Interviewer: How does a binder cope with a site where greasy side chains sit close to charged ones, and covering the first risks stripping water from the second? The target is DNA-damage-inducible protein I, and the binder is a nanobody.

Target sequence: MRINITLDKEQKLGQQIIDAFQNEITHRVQCVFPATKVNVKKGSMTGVEAIGFDKEADRETLGSILQEIWEDDSWR

Starting nanobody: QVQLQESGGGLVQPGGSLRLSCAASGFTFSNSYMSWVRQAPGEGREWVSVINPDGSRTYYVDSVKGRFTIARDNVKNTLYLLMDSLKSDDTAVYYCAKAYGFLMANWPSYWGQGTQVTVSS

Structure prediction before any mutation:
Amino acid sequence: MRINITLDKEQKLGQQIIDAFQNEITHRVQCVFPATKVNVKKGSMTGVEAIGFDKEADRETLGSILQEIWEDDSWR
Amino acid sequence: QVQLQESGGGLVQPGGSLRLSCAASGFTFSNSYMSWVRQAPGEGREWVSVINPDGSRTYYVDSVKGRFTIARDNVKNTLYLLMDSLKSDDTAVYYCAKAYGFLMANWPSYWGQGTQVTVSS
Repeated sequence: MRINITLDKEQKLGQQIIDAFQNEITHRVQCVFPATKVNVKKGSMTGVEAIGFDKEADRETLGSILQEIWEDDSWR
Repeated sequence: QVQLQESGGGLVQPGGSLRLSCAASGFTFSNSYMSWVRQAPGEGREWVSVINPDGSRTYYVDSVKGRFTIARDNVKNTLYLLMDSLKSDDTAVYYCAKAYGFLMANWPSYWGQGTQVTVSS
């Protein structure tokens, strides 16, 4: 399972913040989906590509985890 | 099993308005994030707007903020996109999609057939 996250470069996030976000997502996702690899990069539009999450229940669980982190300002 | 049917597209003048509708079935609509995604000719798909399950949180791509409004009716299992102040750059096929939150809005599992919106003088 692999998660590639792109953050909109217009957010002007420093690399330290990007690394903290990647670490937080990796920790929380791996509690439910062990061995999942997470990569975060800057790009033109915020989005997620999730590889190996074919079950509807897994997509919903992943979406809930990511949404909770996104709404929690502690990583920014 | 999941079915999404868009409607309400058409040809409008710049500055005009449209309301898109999406009838949803085959899943518990009121528990799901929903989104509108568009694809202009020769371009990739772009998420436009996202709404959370109870409608209390909405998200918009910057290019449509202040012009588009996403709404839902959880009694009728219907998603809406109210488009005002339309511009030629808004010309695209608009898709209703089942989403899993804001970050995953570009990666939905289920899409409708799309409805064409054309903004031309």

Designer: We can compare mutants one by one with the working design, the best so far. The structures and effects all come from a model's predictions, with nothing measured in a lab. Numbering is sequential along each chain, not by an antibody scheme.

Interviewer: What does L103V do, in CDR3?

Designer: The binder's Leu103 rests against the target's Leu66 and Trp70 and shares a backbone hydrogen bond with its Val48. The mutant ranks worse. It has no reliable pose, but valine may be too short to reach those hydrophobic residues.

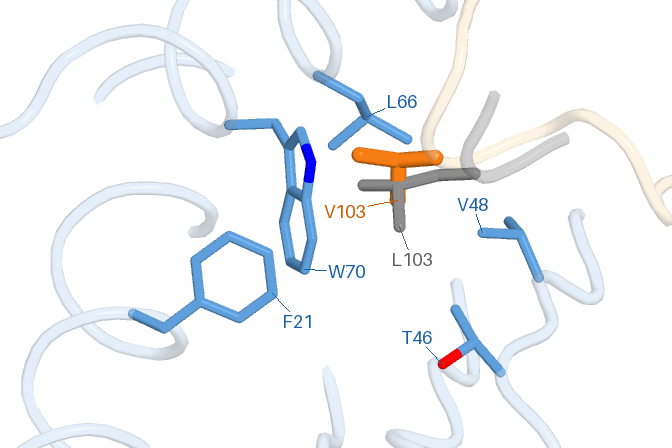
L103V near target Val48, Leu66 and Trp70, with the old side chain gray, the new one orange and target residues blue. Throughout, dashed lines are the polar contacts of just the one model drawn; the discussion ignores those that don't recur across predictions.

Interviewer: And Y33R, in CDR1?

Designer: Tyr33 lies against the target's Gln67. Arginine is predicted to bind more weakly. Its placement is uncertain, though a long, charged side chain may fit poorly against this helix.

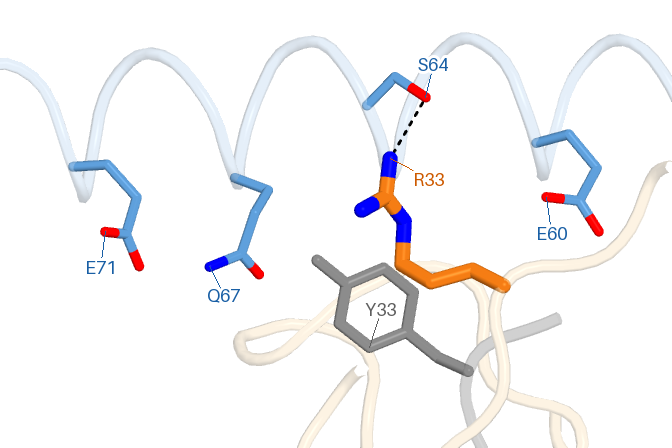
Y33R with target Glu60, Ser64, Gln67 and Glu71.

Interviewer: What about M104F, in CDR3?

Designer: Met104 nestles among the target's Val48, Leu62 and Leu66. The swap is computed to be unfavorable. No dependable complex emerges; perhaps a rigid ring cannot follow a space that flexible methionine fills.

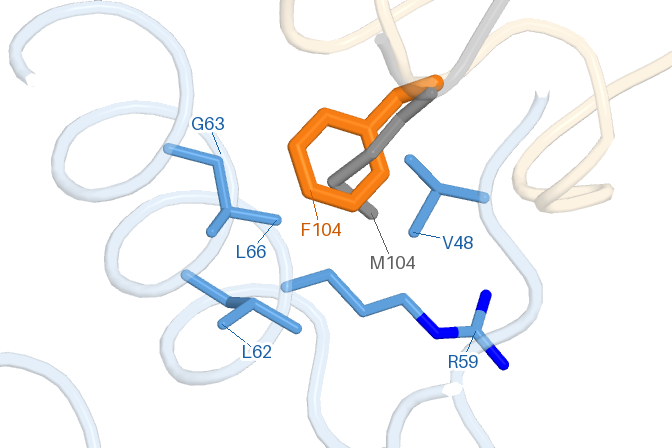
M104F with target Val48, Leu62 and Leu66.

Interviewer: How does N106K fare, in the same loop?

Designer: Asn106 only grazes the target's Met45 and Thr46. Lysine makes a poorer predicted binder, with no trustworthy pose. Such light contacts do not explain the loss.

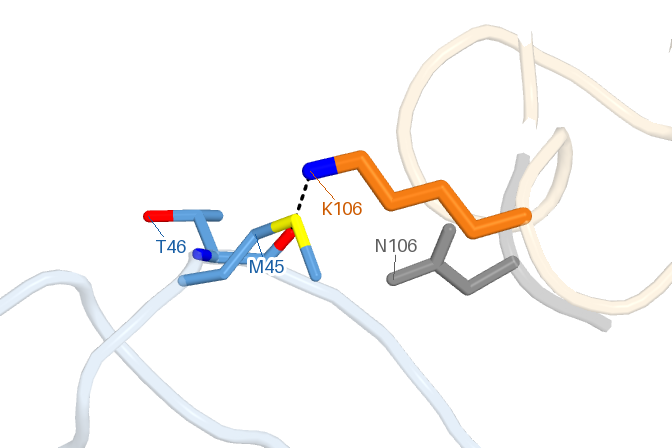
N106K with target Met45 and Thr46.

Interviewer: And G101L?

Designer: Gly101, also in CDR3, just brushes the target's Gln67. This mutant ranks worse and cannot be placed with confidence. The loop may need glycine's small size or its backbone freedom.

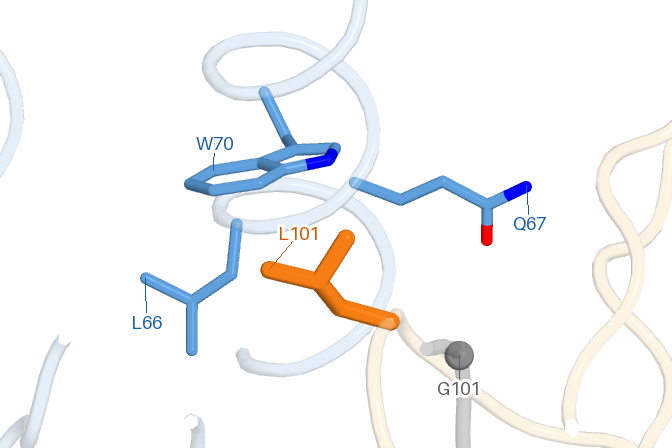
G101L with target Leu66, Gln67 and Trp70.

Interviewer: What happens with R57I, in CDR2?

Designer: Arg57 lies along the target's Glu71 and forms a salt bridge with it. Predicted binding weakens. The new geometry is unclear, but isoleucine cannot pair with a carboxylate, which is the likely cost.

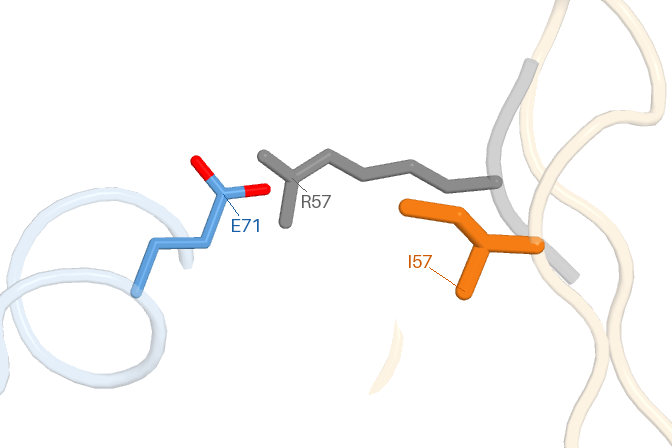
R57I with target Glu71.

Interviewer: What does F102S do, in CDR3?

Designer: Phe102 leans on the target's Thr46 and Trp70, and its backbone hydrogen-bonds to Gln67. The mutant ranks about the same, so the starting sequence remains the working design. Serine keeps the backbone bond and adds another hydrogen bond to Gln67, while the ring's packing goes and the binder's Glu46 leaves the target's Met45. The polar gain may offset the lost packing.

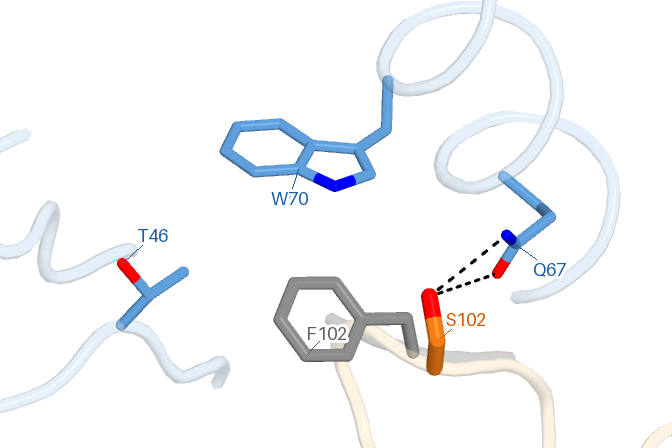
F102S with target Thr46, Gln67 and Trp70.

Interviewer: And Y100L, nearby in CDR3?

Designer: Tyr100 hydrogen-bonds to the target's Glu56 and lies across Glu56, Arg59 and Glu60. Leucine is computed to be unfavorable. The pose is unresolved, but a pure hydrocarbon probably suits this charged patch poorly.

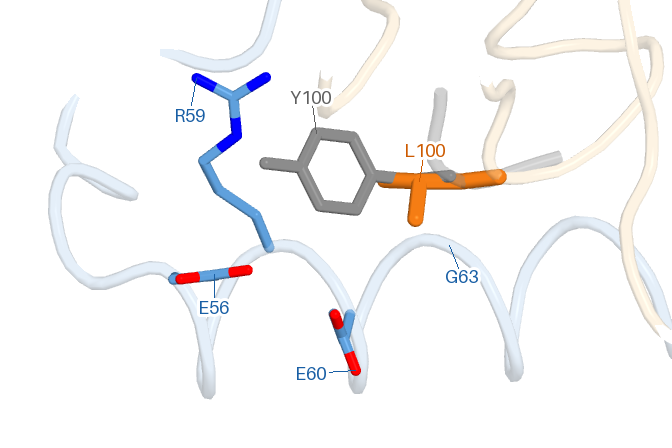
Y100L with target Glu56, Arg59 and Glu60.

Interviewer: And Y100R?

Designer: It replaces the same tyrosine, on the target's Glu56, Arg59 and Glu60. This mutant is predicted to bind more tightly and becomes the working design. Arg100 forms salt bridges with both glutamates and still touches Arg59, so complementary charge is the likely benefit. Elsewhere, the binder's Val61 meets the target's Met45, and the binder's Asp62 comes near the like-charged target Glu10.

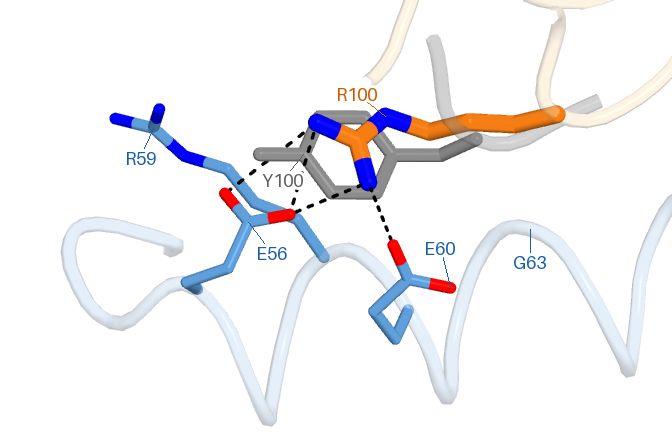
Y100R with target Glu56, Arg59 and Glu60.

Interviewer: With Arg100 carried forward, what does L103Y do?

Designer: Leu103 now touches the target's Phe21 as well as Leu66 and Trp70, and keeps its backbone bond to Val48. Tyrosine ranks far worse. There is no credible pose, but the larger, polar-tipped ring may not fit this hydrophobic hollow.

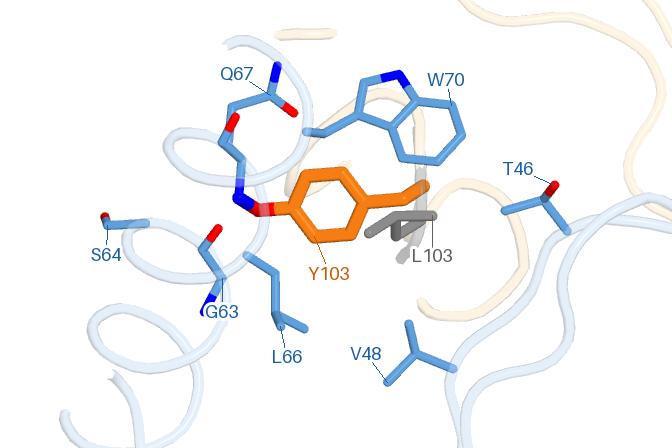
L103Y with target Val48, Leu66 and Trp70.

Interviewer: How does Y33R fare in this background?

Designer: Here Tyr33 contacts the target's Gln67 and hydrogen-bonds to its Glu71. The mutant is a far poorer predicted binder, with no settled placement. A nearby glutamate is apparently not enough to accommodate arginine, perhaps for lack of room.

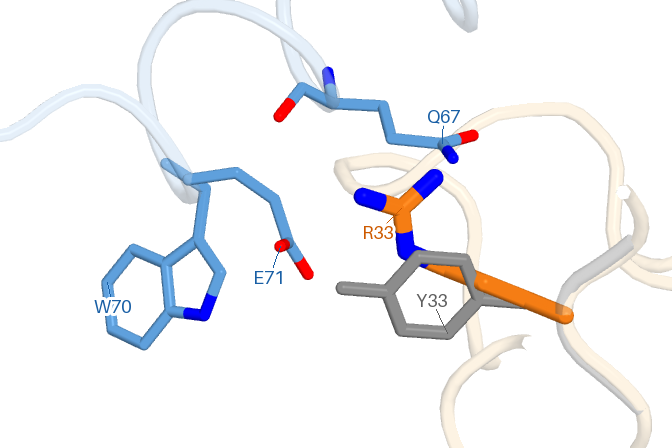
Y33R laid onto the earlier design's pose, with target Gln67, Trp70 and Glu71.

Interviewer: What about S109D, in CDR3?

Designer: Ser109 makes only glancing contact with the target's Glu56 and Glu60. Aspartate is computed to be highly unfavorable. Its contacts are uncertain, but repulsion from those glutamates is plausible.

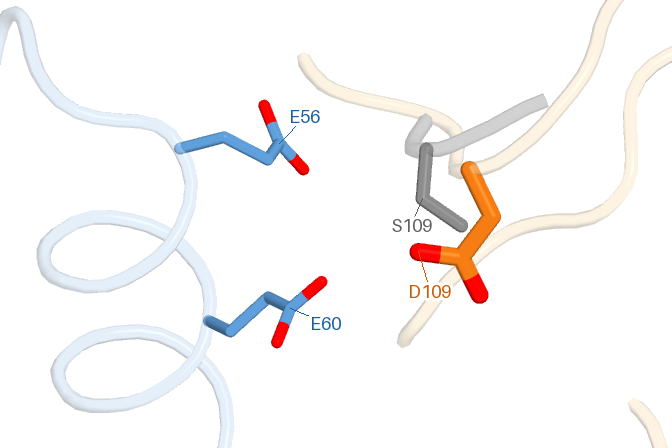
S109D with target Glu56 and Glu60.

Interviewer: And L103Q?

Designer: Leu103 sits against the target's Phe21, Leu66 and Trp70. With glutamine, the nanobody is predicted to bind far more weakly and has no reliable pose. Burying an amide is probably costly. Taken with valine and tyrosine, this suggests that both leucine's shape and its greasiness matter.

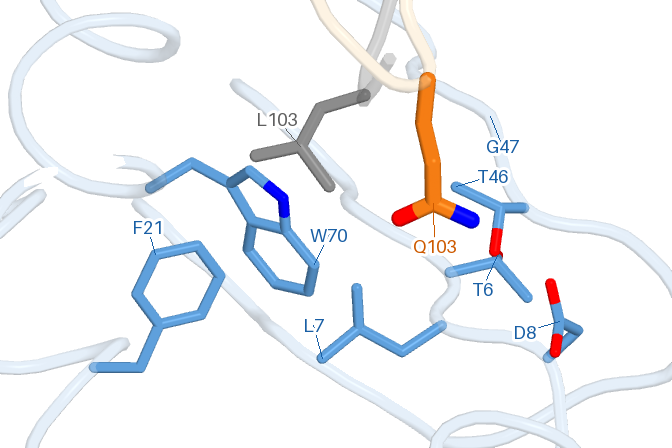
L103Q laid onto the earlier design's pose, with target Leu7, Phe21 and Trp70.

Interviewer: What does N106L do?

Designer: In the working design, Asn106 rests on the target's Gly47 and hydrogen-bonds to the backbone of its Val48. The mutant ranks far worse. Its structure is doubtful, but leucine's side chain cannot make that bond, which may help hold CDR3 against the target strand.

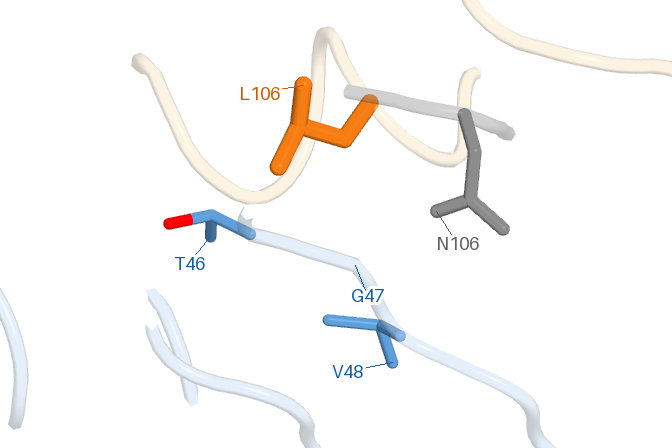
N106L with target Thr46, Gly47 and Val48.

Interviewer: How about R100E?

Designer: Arg100 pairs with the target's Glu56 and Glu60 and lies against its Arg59. Glutamate gives a much poorer predicted binder, without a convincing pose. Reversing the charge probably turns attraction into repulsion.

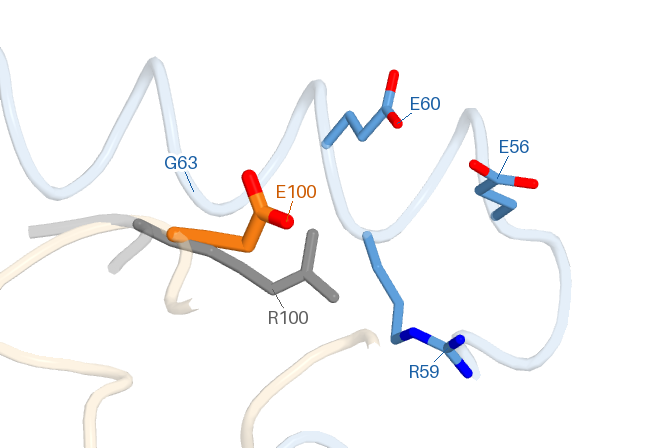
R100E with target Glu56, Arg59 and Glu60.

Interviewer: And F102Y?

Designer: Phe102 presses against the target's Thr46 and Trp70. The swap is computed to be favorable and joins Arg100 in the working design. Tyr102 keeps that packing, hydrogen-bonds to Thr46 and makes a backbone hydrogen bond to Gln67, although the binder's Leu103 loses its backbone bond to target Val48. The advantage likely comes from adding a polar contact while retaining the ring.

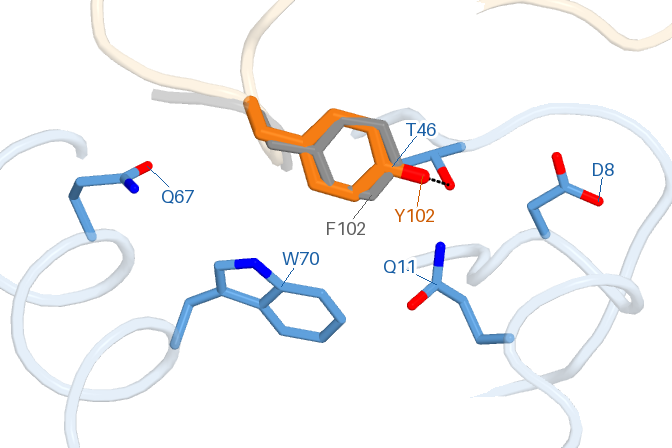
F102Y with target Thr46, Gln67 and Trp70.

Interviewer: What happens with Y33V?

Designer: Tyr33 now hydrogen-bonds to the target's Gln67 and Glu71 and leans on Gln67. Valine ranks far better and is carried forward. It keeps only the packing against Gln67, but the binder gains elsewhere: Arg57 forms a salt bridge with target Asp73, Leu103 recovers its backbone bond to target Val48, and Asn106 settles on target Gly47. A smaller side chain may let the neighboring loops seat more closely, which would also fit the results for bulky arginine.

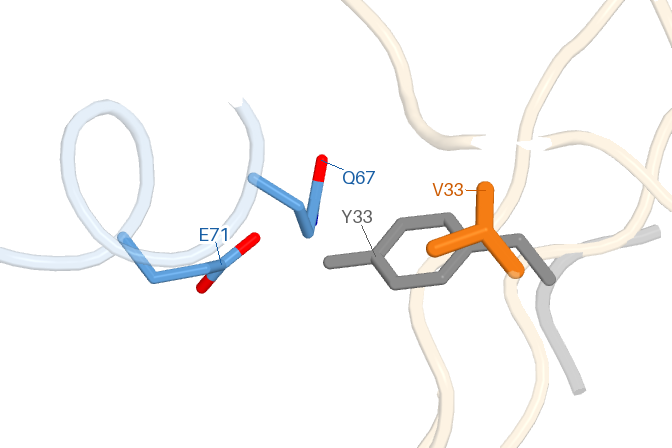
Y33V with target Gln67 and Glu71.

Interviewer: And Y102L?

Designer: Tyr102 touches the target's Thr46 and Trp70, with hydrogen bonds to Thr46 and, through the backbone, Gln67. Leucine is predicted to bind far more weakly, and its placement is unreliable. Phenylalanine offers a ring, serine a hydroxyl and tyrosine both, so leucine may suffer from having neither.

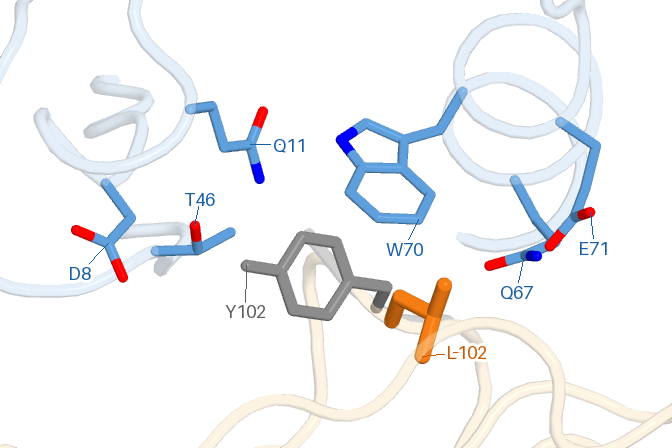
Y102L with target Thr46, Gln67 and Trp70.

Interviewer: Which design ranks highest overall?

Designer: The one carrying Y33V, Y100R and F102Y. It ranks far better than the start, and its interface is predicted with confidence.

Its sequence: QVQLQESGGGLVQPGGSLRLSCAASGFTFSNSVMSWVRQAPGEGREWVSVINPDGSRTYYVDSVKGRFTIARDNVKNTLYLLMDSLKSDDTAVYYCAKARGYLMANWPSYWGQGTQVTVSS

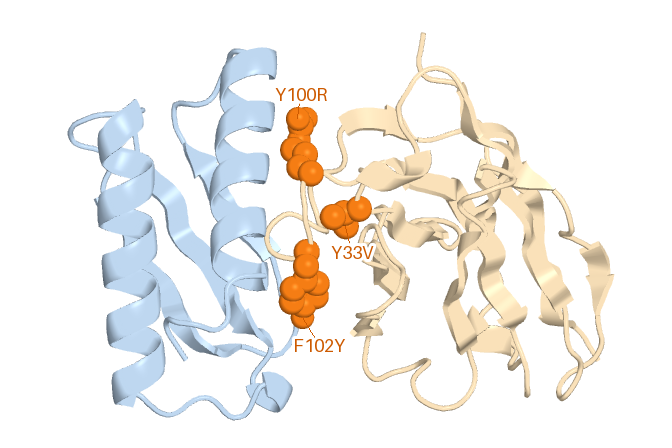
The whole final complex, with the target pale blue, the binder pale orange and the side chains from Y33V, Y100R and F102Y as orange spheres.

Interviewer: So what does this target want from a binder?

Designer: The predictions favor a CDR3 with a closely fitted hydrophobic center. Leucine at 103 meets the target's Phe21, Leu66 and Trp70, and flexible methionine at 104 meets its Val48, Leu62 and Leu66. Around them, they favor glycine at 101, a ring with a hydroxyl at 102, and asparagine at 106 to bond with the target's backbone. The binder's Trp47, Tyr59 and Trp107 also pack against the target, though no swap tests them.

Positive charge is favored where it can pair directly: Arg100 with the target's Glu56 and Glu60, and Arg57 with its Glu71 and Asp73. At 33, compact valine ranks above tyrosine, despite giving up hydrogen bonds.

On the binder, the predictions argue against acids at 100 or 109, arginine at 33, lysine at 106, and aliphatic replacements at 57, 100, 101, 102 or 106. In the hydrophobic center, they disfavor a shorter or polar side chain at 103 and an aromatic ring at either 103 or 104.